# Side-chain changes in a nanobody against a Methyloversatilis DUF4376 protein

The site on this DUF4376 domain-containing protein from Methyloversatilis poses a mixed chemical problem. A helical surface rich in small and aliphatic residues lies beside a strand and loop segment bearing an aromatic ring, an amide and charges of both signs. A binder has to cover the nonpolar surface while accommodating the polar groups next to it. All structures and outcomes here are computed predictions, and real binding may differ.

Target sequence: MGILYSAETGGFYLTRVHGDSIPQDAVNITADEHVSLLSGMSSGLRIVPGDGGVPLLQSPDEASIDELRGRKMLEIEQARDAAIVGGFDFNGTRFDSDAKSIQRINGAVTLSLLNPAFETDWITFDNSLVTLNATQLAGLGVAAGLHEKAQIFRARQLKDQALAATTREQLAAITW

Starting nanobody (VHH): EVQLVESGGGLVQAGGSLRLSCVASGISYDLLAMAWYRQPPGNERDWVATIVLDITLYADSVKGRFTVSRDNAKNTLYLQMNSLEPEDTATYYCWDPIARIWGQGTLVTVSS

Predicted complex (target, then binder):
């Protein structure tokens, strides 16, 4: 059974399973090497590409500041995306903010602009039922937009801090 | 660090008026989405009023008597409370739903 590591993707591949889907840069490793790498990961080490794309175990303390910055940037982006879809508070209730829910909010706002007497029942984040009139729907749509904007700009501010950081301690201090 | 500080509470007779203020500090964004809540003695916090951009919304129990407003130049949220009733007795809190931060509260007591 052939086992390969791709430095490009950071993934392990099996000849029997992945076939032609194996990245072109992938290098062969032994079963013993694969087991050793996975064991190191479970004890807190990380796998990095070495010379010739060969996978190596590295202590987290050995990562370069540029590698740590890159990881921090990704963490911030993931936190932003989770916060955007994680719901928001409005009028004492919490509302869903996933993409489908935002589309439904926008559609309901549009209907309320055409009919000031428009009302609709709404299922909230906690599965409770509320009735929203046109003014409440307009406020809800604005709140949803401000929620998304705030998360985007919070992420931008944190990413700017990560780009300016010159020490490992400064990077570590940046949290969502 | 965002901090919200309410003021303007006190003892008032039924039928009277009070104006509450909430001063915000440490905010890196405009006060475009803010709310007032109140906690009557021995009860949970209840939503009172919301302001988002130019839209104001009120709980049915205060509609027509309370007015929420904002002065962005002063980073201040206001709640004008008119025609006060004993049932309005509560600790009033301002709420920033974006930062998810409460103020420390200001007590309003409305006597018969």
């Amino acid at each position: 059974m052939g086992i390969l590591y791709s430095a490009e993707t950071g993934g392990f591949y099996l000849t029997r399973v992945h076939g032609d889907s194996i990245p072109q840069d992938a290098v062969n490793i032994t079963a013993d090497e694969h087991v050793s790498l996975l064991s190191g990961m479970s004890s807190g080490l990380r796998i990095v590409p070495g010379d010739g794309g060969v996978p190596l175990l590295q202590s987290p303390d050995e990562a370069s500041i540029d590698e740590l910055r890159g990881r921090k940037m990704l963490e911030i982006e993931q936190a932003r995306d989770a916060a955007i879809v994680g719901g928001f508070d409005f009028n004492g209730t919490r509302f869903d903010s996933d993409a489908k829910s935002i589309q439904r909010i926008n559609g309901a706002v549009t209907l309320s602009l055409l009919n000031p007497a428009f009302e609709t029942d709404w299922i909230t984040f906690d599965n409770s039922l509320v009735t929203l009139n046109a003014t409440q729907l307009a406020g809800l749509g604005v709140a949803a937009g401000l929620h998304e904007k705030a998360q985007i700009f919070r992420a931008r501010q944190l990413k700017d801090q990560a780009l300016a950081a010159t020490t490992r301690e400064q990077l570590a201090a940046i949290t969502w | 660090e965002v901090q919200l500080v309410e003021s303007g509470g006190g003892l008032v007779q039924a039928g009277g008026s009070l104006r509450l203020s909430c001063v915000a500090s440490g905010i890196s964004y405009d006060l475009l989405a803010m709310a007032w809540y109140r906690q009557p003695p021995g009860n949970e916090r209840d939503w009172v009023a919301t302001i988002v951009l130019d839209i104001t919304l009120y709980a049915d129990s205060v509609k027509g008597r309370f007015t929420v407003s904002r002065d962005n130049a002063k980073n201040t949220l206001y709640l004008q409370m008119n025609s006060l009733e004993p049932e309005d007795t509560a600790t009033y809190y301002c709420w920033d739903p974006i930062a998810r931060i409460w103020g420390q509260g200001t007590l309003v007591t409305v006597s018969s």

Numbering is sequential along each chain and follows no antibody scheme. The target's helical contacts lie between T135 and Q151, and its strand and loop contacts between D89 and R94. Each mutant is made from and compared with the incumbent, the best design so far.

## 1. I55N

Binder I55, in CDR2, rests against A138 and G139 of the target helix. With asparagine in its place, predicted affinity is much lower. The mutant cannot be placed reliably on the target. An amide is probably a poor partner for this small nonpolar patch, where it would shed water with little compensation.

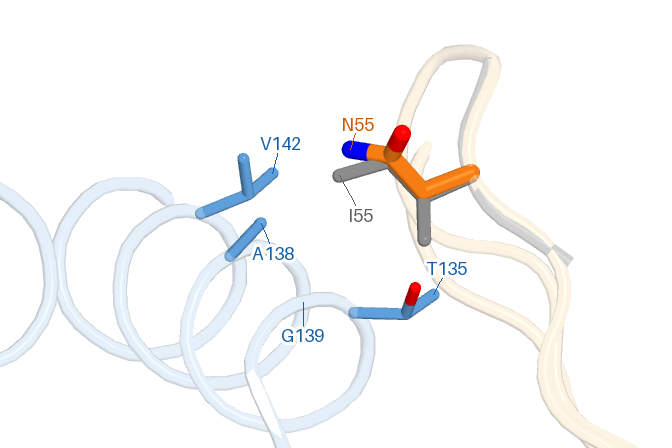
I55N overlaid on the incumbent's pose, with the old side chain in gray, the new one in orange and target T135, A138, G139 and V142 in blue. The close-ups each come from a single predicted structure, whose polar contacts are dashed; only those that persist from model to model count as bonds in the text.

## 2. S28I

This change puts isoleucine in place of CDR1 residue S28, which only grazes target Q157. It is predicted to be tolerated, with affinity about the same, and is not carried forward. I28 finds no consistent partner, although binder I98 gains a contact with target L146. Position 28 seems too peripheral for the added nonpolar surface to matter.

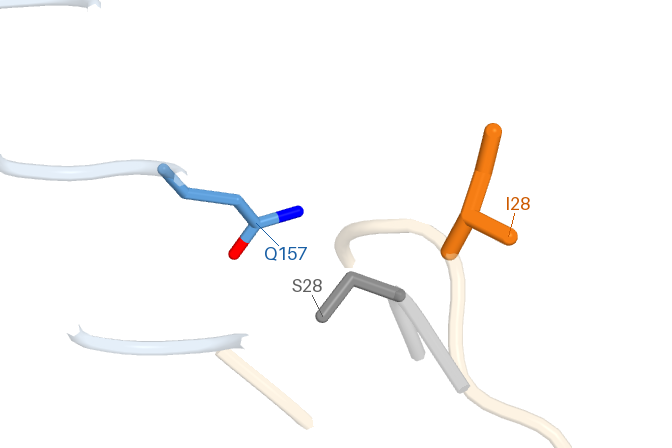
S28I beside target Q157.

## 3. R100D

R100, in CDR3, forms a salt bridge with target D89 while lying near the positive charge of target R94. Changing it to aspartate is expected to hurt severely. No dependable binding geometry emerges. The likely cost is that an attraction to D89 becomes a repulsion, outweighing any benefit near R94.

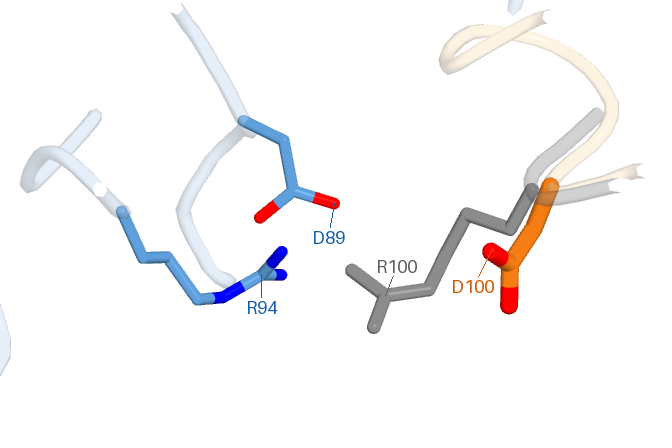
R100D superposed on the incumbent's pose, with target D89 and R94.

## 4. T50I

Isoleucine replaces CDR2 residue T50, which hydrogen bonds to N91 in the target loop. The modelled interaction gets much weaker, and the arrangement of the complex becomes uncertain. Loss of the hydroxyl, added bulk or both could be responsible.

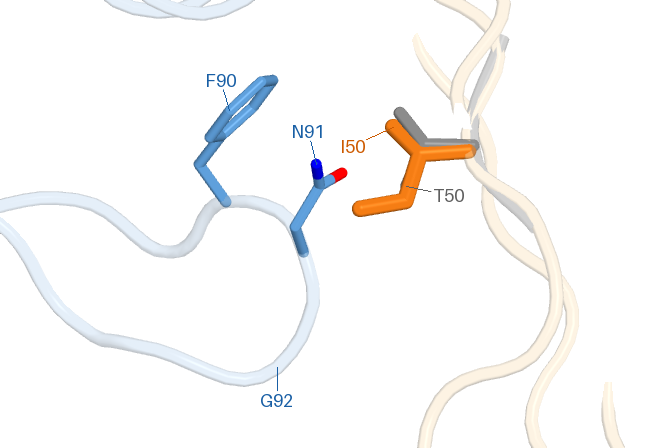
T50I overlaid on the incumbent's pose, with target F90, N91 and G92.

## 5. L53Y

Binder L53, a CDR2 residue lying against target V142, becomes tyrosine. The change is predicted to be highly damaging. No trustworthy pose shows where the ring goes, but a long, flat side chain with a polar tip may fit against valine less well than leucine does.

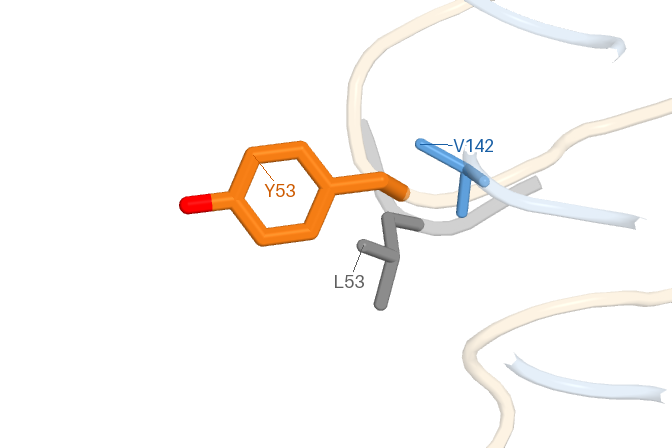
L53Y with target V142.

## 6. R100T

Threonine removes the charge of binder R100, which pairs with target D89 and sits close to R94. Predicted affinity is far lower, and the nanobody has no well-defined placement. Since a neutral residue also fares badly, repulsion alone is unlikely to explain the aspartate result. The lost salt bridge is the plausible common cause.

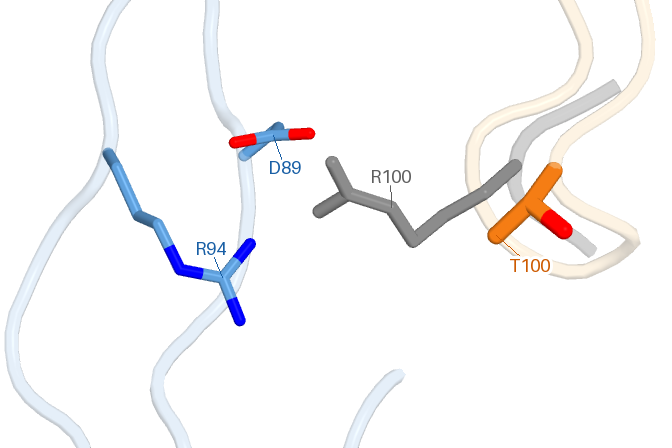
R100T with target D89 and R94.

## 7. I98G

In CDR3, I98 contacts target A150, and glycine deletes its side chain. This is expected to hurt greatly. The mutant gives no reliable complex. It probably loses nonpolar cover over the helix, and a more flexible backbone may also unsettle the loop that presents binder R100.

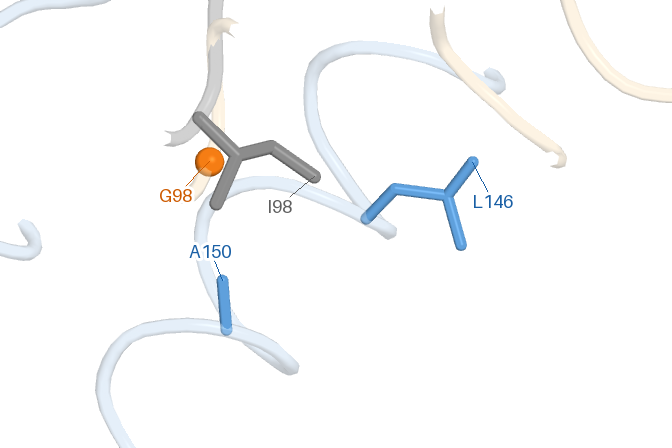
I98G with target L146 and A150.

## 8. L57F

CDR2 residue L57 touches target F90, T135 and Q136, spanning both parts of the site. With phenylalanine here, the modelled interaction gets stronger, and this mutant replaces the starting design as the incumbent.

F57 keeps those partners and also reaches target N91 and G139. Elsewhere, binder Y37 loses its hydrogen bond to the backbone of target G92, and binder I55 loses contact with G139. The larger ring appears to fill the space between helix and loop well enough to outweigh these losses. Glycine has no side chain, so G139 plausibly leaves room for a ring to approach the helix closely.

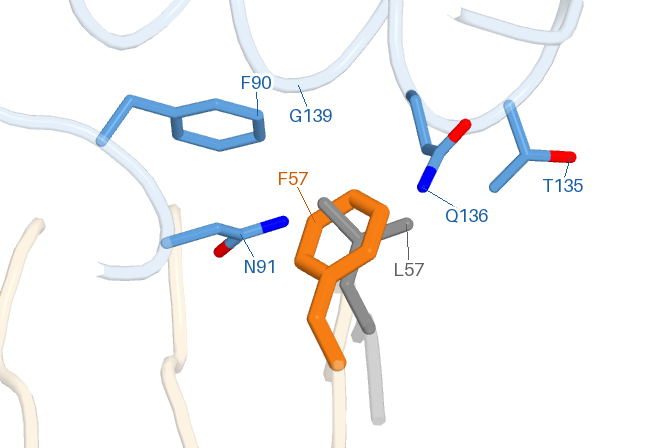
L57F among target F90, N91, T135, Q136 and G139.

## 9. L53K

With F57 in place, lysine is substituted for binder L53, the neighbor of target V142. Predicted affinity is much lower. K53 still lies against V142, so the contacts alone do not explain the result. One possibility is the cost of holding a charge beside a nonpolar surface without a countercharge.

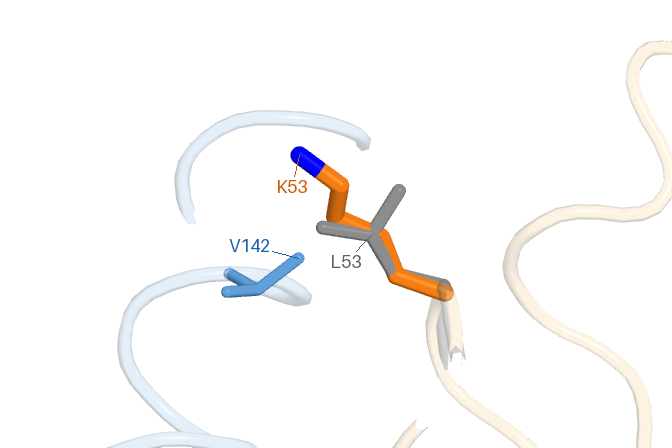
L53K beside target V142.

## 10. I55V

Binder I55 contacts target A138 in the incumbent, and valine shortens it by one carbon. The change is predicted to be severely damaging. V55 loses A138 and merely brushes target T135. Together with the asparagine mutant, this suggests that the position needs both nonpolar character and sufficient reach.

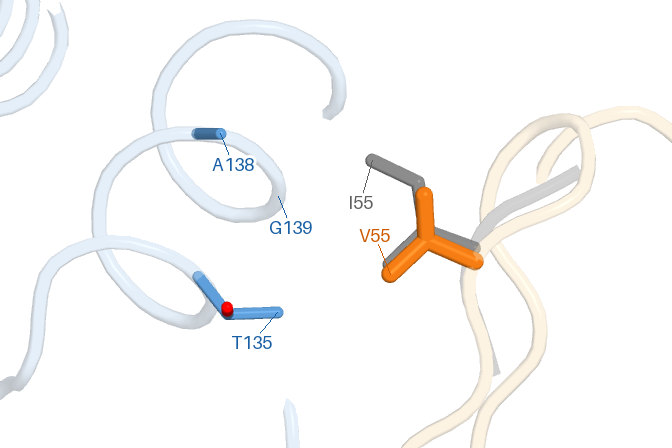
I55V with target T135, A138 and G139.

## 11. R100P

Proline takes the place of binder R100, the salt-bridge partner of target D89. The modelled interaction gets far weaker. P100 makes no lasting contact with the target. Proline may distort CDR3, but loss of the charge pair is the simplest explanation that also covers aspartate and threonine.

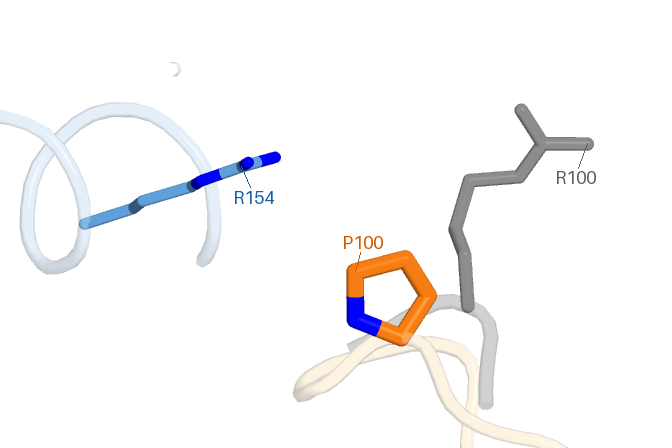
R100P with target R154, the incumbent overlaid on the mutant's pose.

## 12. T50V

Binder T50 hydrogen bonds to target N91, and valine exchanges its hydroxyl for a methyl group. Predicted affinity is far lower, with no convincing pose for the mutant. Valine is nearly the same size as threonine, so the missing hydrogen bond explains both this result and T50I better than bulk does.

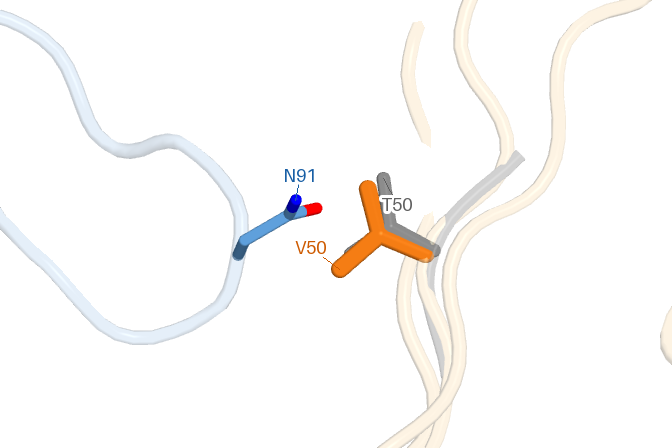
T50V superposed on the incumbent's pose, with target N91.

## 13. L53H

Histidine replaces binder L53 at its contact with target V142. This is expected to hurt, though less than tyrosine or lysine does. H53 makes only glancing contact with V142. All three replacements introduce polar groups, which suggests that this spot prefers a purely aliphatic partner.

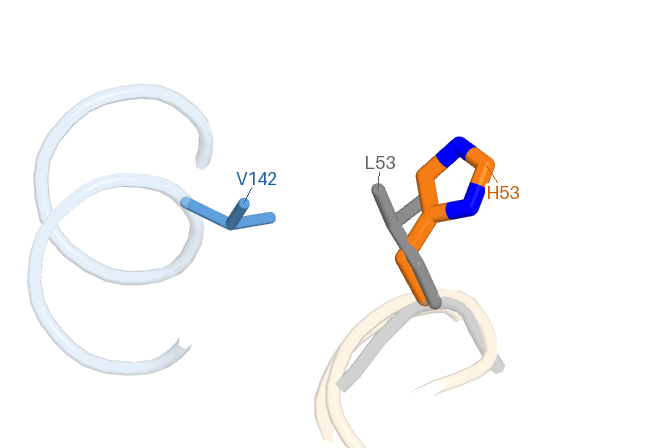
L53H next to target V142.

## 14. A33F

CDR1 residue A33, in marginal contact with target L146, becomes phenylalanine. The change is predicted to be advantageous, and the mutant becomes the incumbent, carrying both F33 and F57.

The new ring lies against target F90 and A143, while binder V52 gives up a contact with F90. Phenylalanine probably occupies space between strand and helix that alanine leaves open, burying nonpolar surface on both.

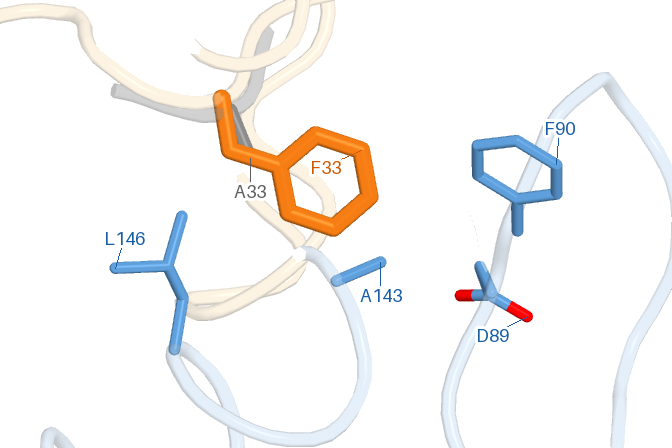
A33F with target D89, F90, A143 and L146.

## 15. F57V

Valine replaces binder F57, which contacts target F90, N91, T135, Q136 and G139. The modelled interaction gets much weaker, so F57 stays. Of those partners V57 keeps only N91, although binder I55 regains G139. The results for valine, leucine and phenylalanine are consistent with a need for enough bulk to span from the target's strand to its helix.

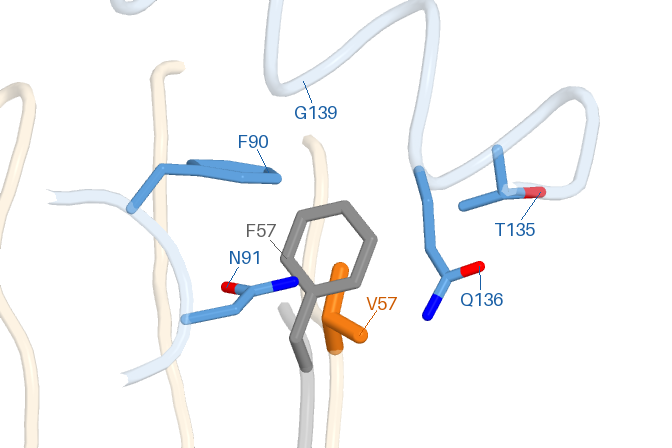
F57V among target F90, N91, T135, Q136 and G139.

## The final design and what the target favors

The best design is A33F+L57F, with much higher predicted affinity than the starting nanobody and a confidently modelled interface.

Final sequence: EVQLVESGGGLVQAGGSLRLSCVASGISYDLLFMAWYRQPPGNERDWVATIVLDITFYADSVKGRFTVSRDNAKNTLYLQMNSLEPEDTATYYCWDPIARIWGQGTLVTVSS

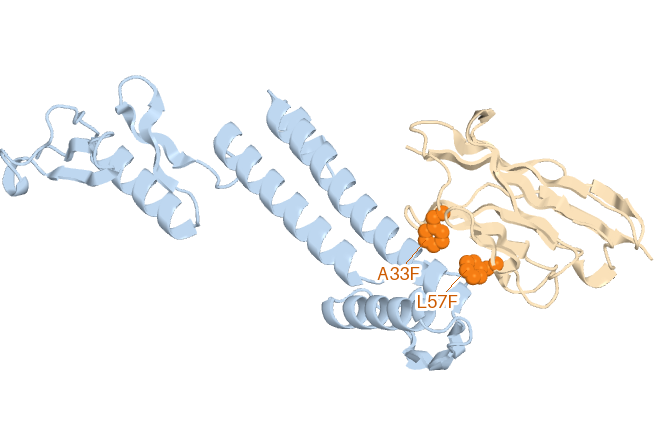
The whole final complex, with the target in pale blue, the binder in pale orange and the A33F+L57F side chains as orange spheres.

The predictions favor large nonpolar side chains where the target's strand meets its helix: phenylalanines at binder positions 33 and 57 each contact both F90 and the helical surface. Along the helix they favor aliphatic residues, with binder L53 on V142, I55 on A138, and I98 on L146 and A150. Binder L32, W47 and V52 also make contacts, but their preferences are untested.

Two polar pairings appear to complete the interface: the hydroxyl of binder T50 with target N91, and the positive charge of binder R100 with target D89, despite nearby R94. The predictions argue against removing either, placing polar or charged groups at 53 or 55, or shrinking 55, 57 or 98. Added nonpolar bulk is expected to help where it bridges the two parts of the site, and shows no benefit at peripheral position 28.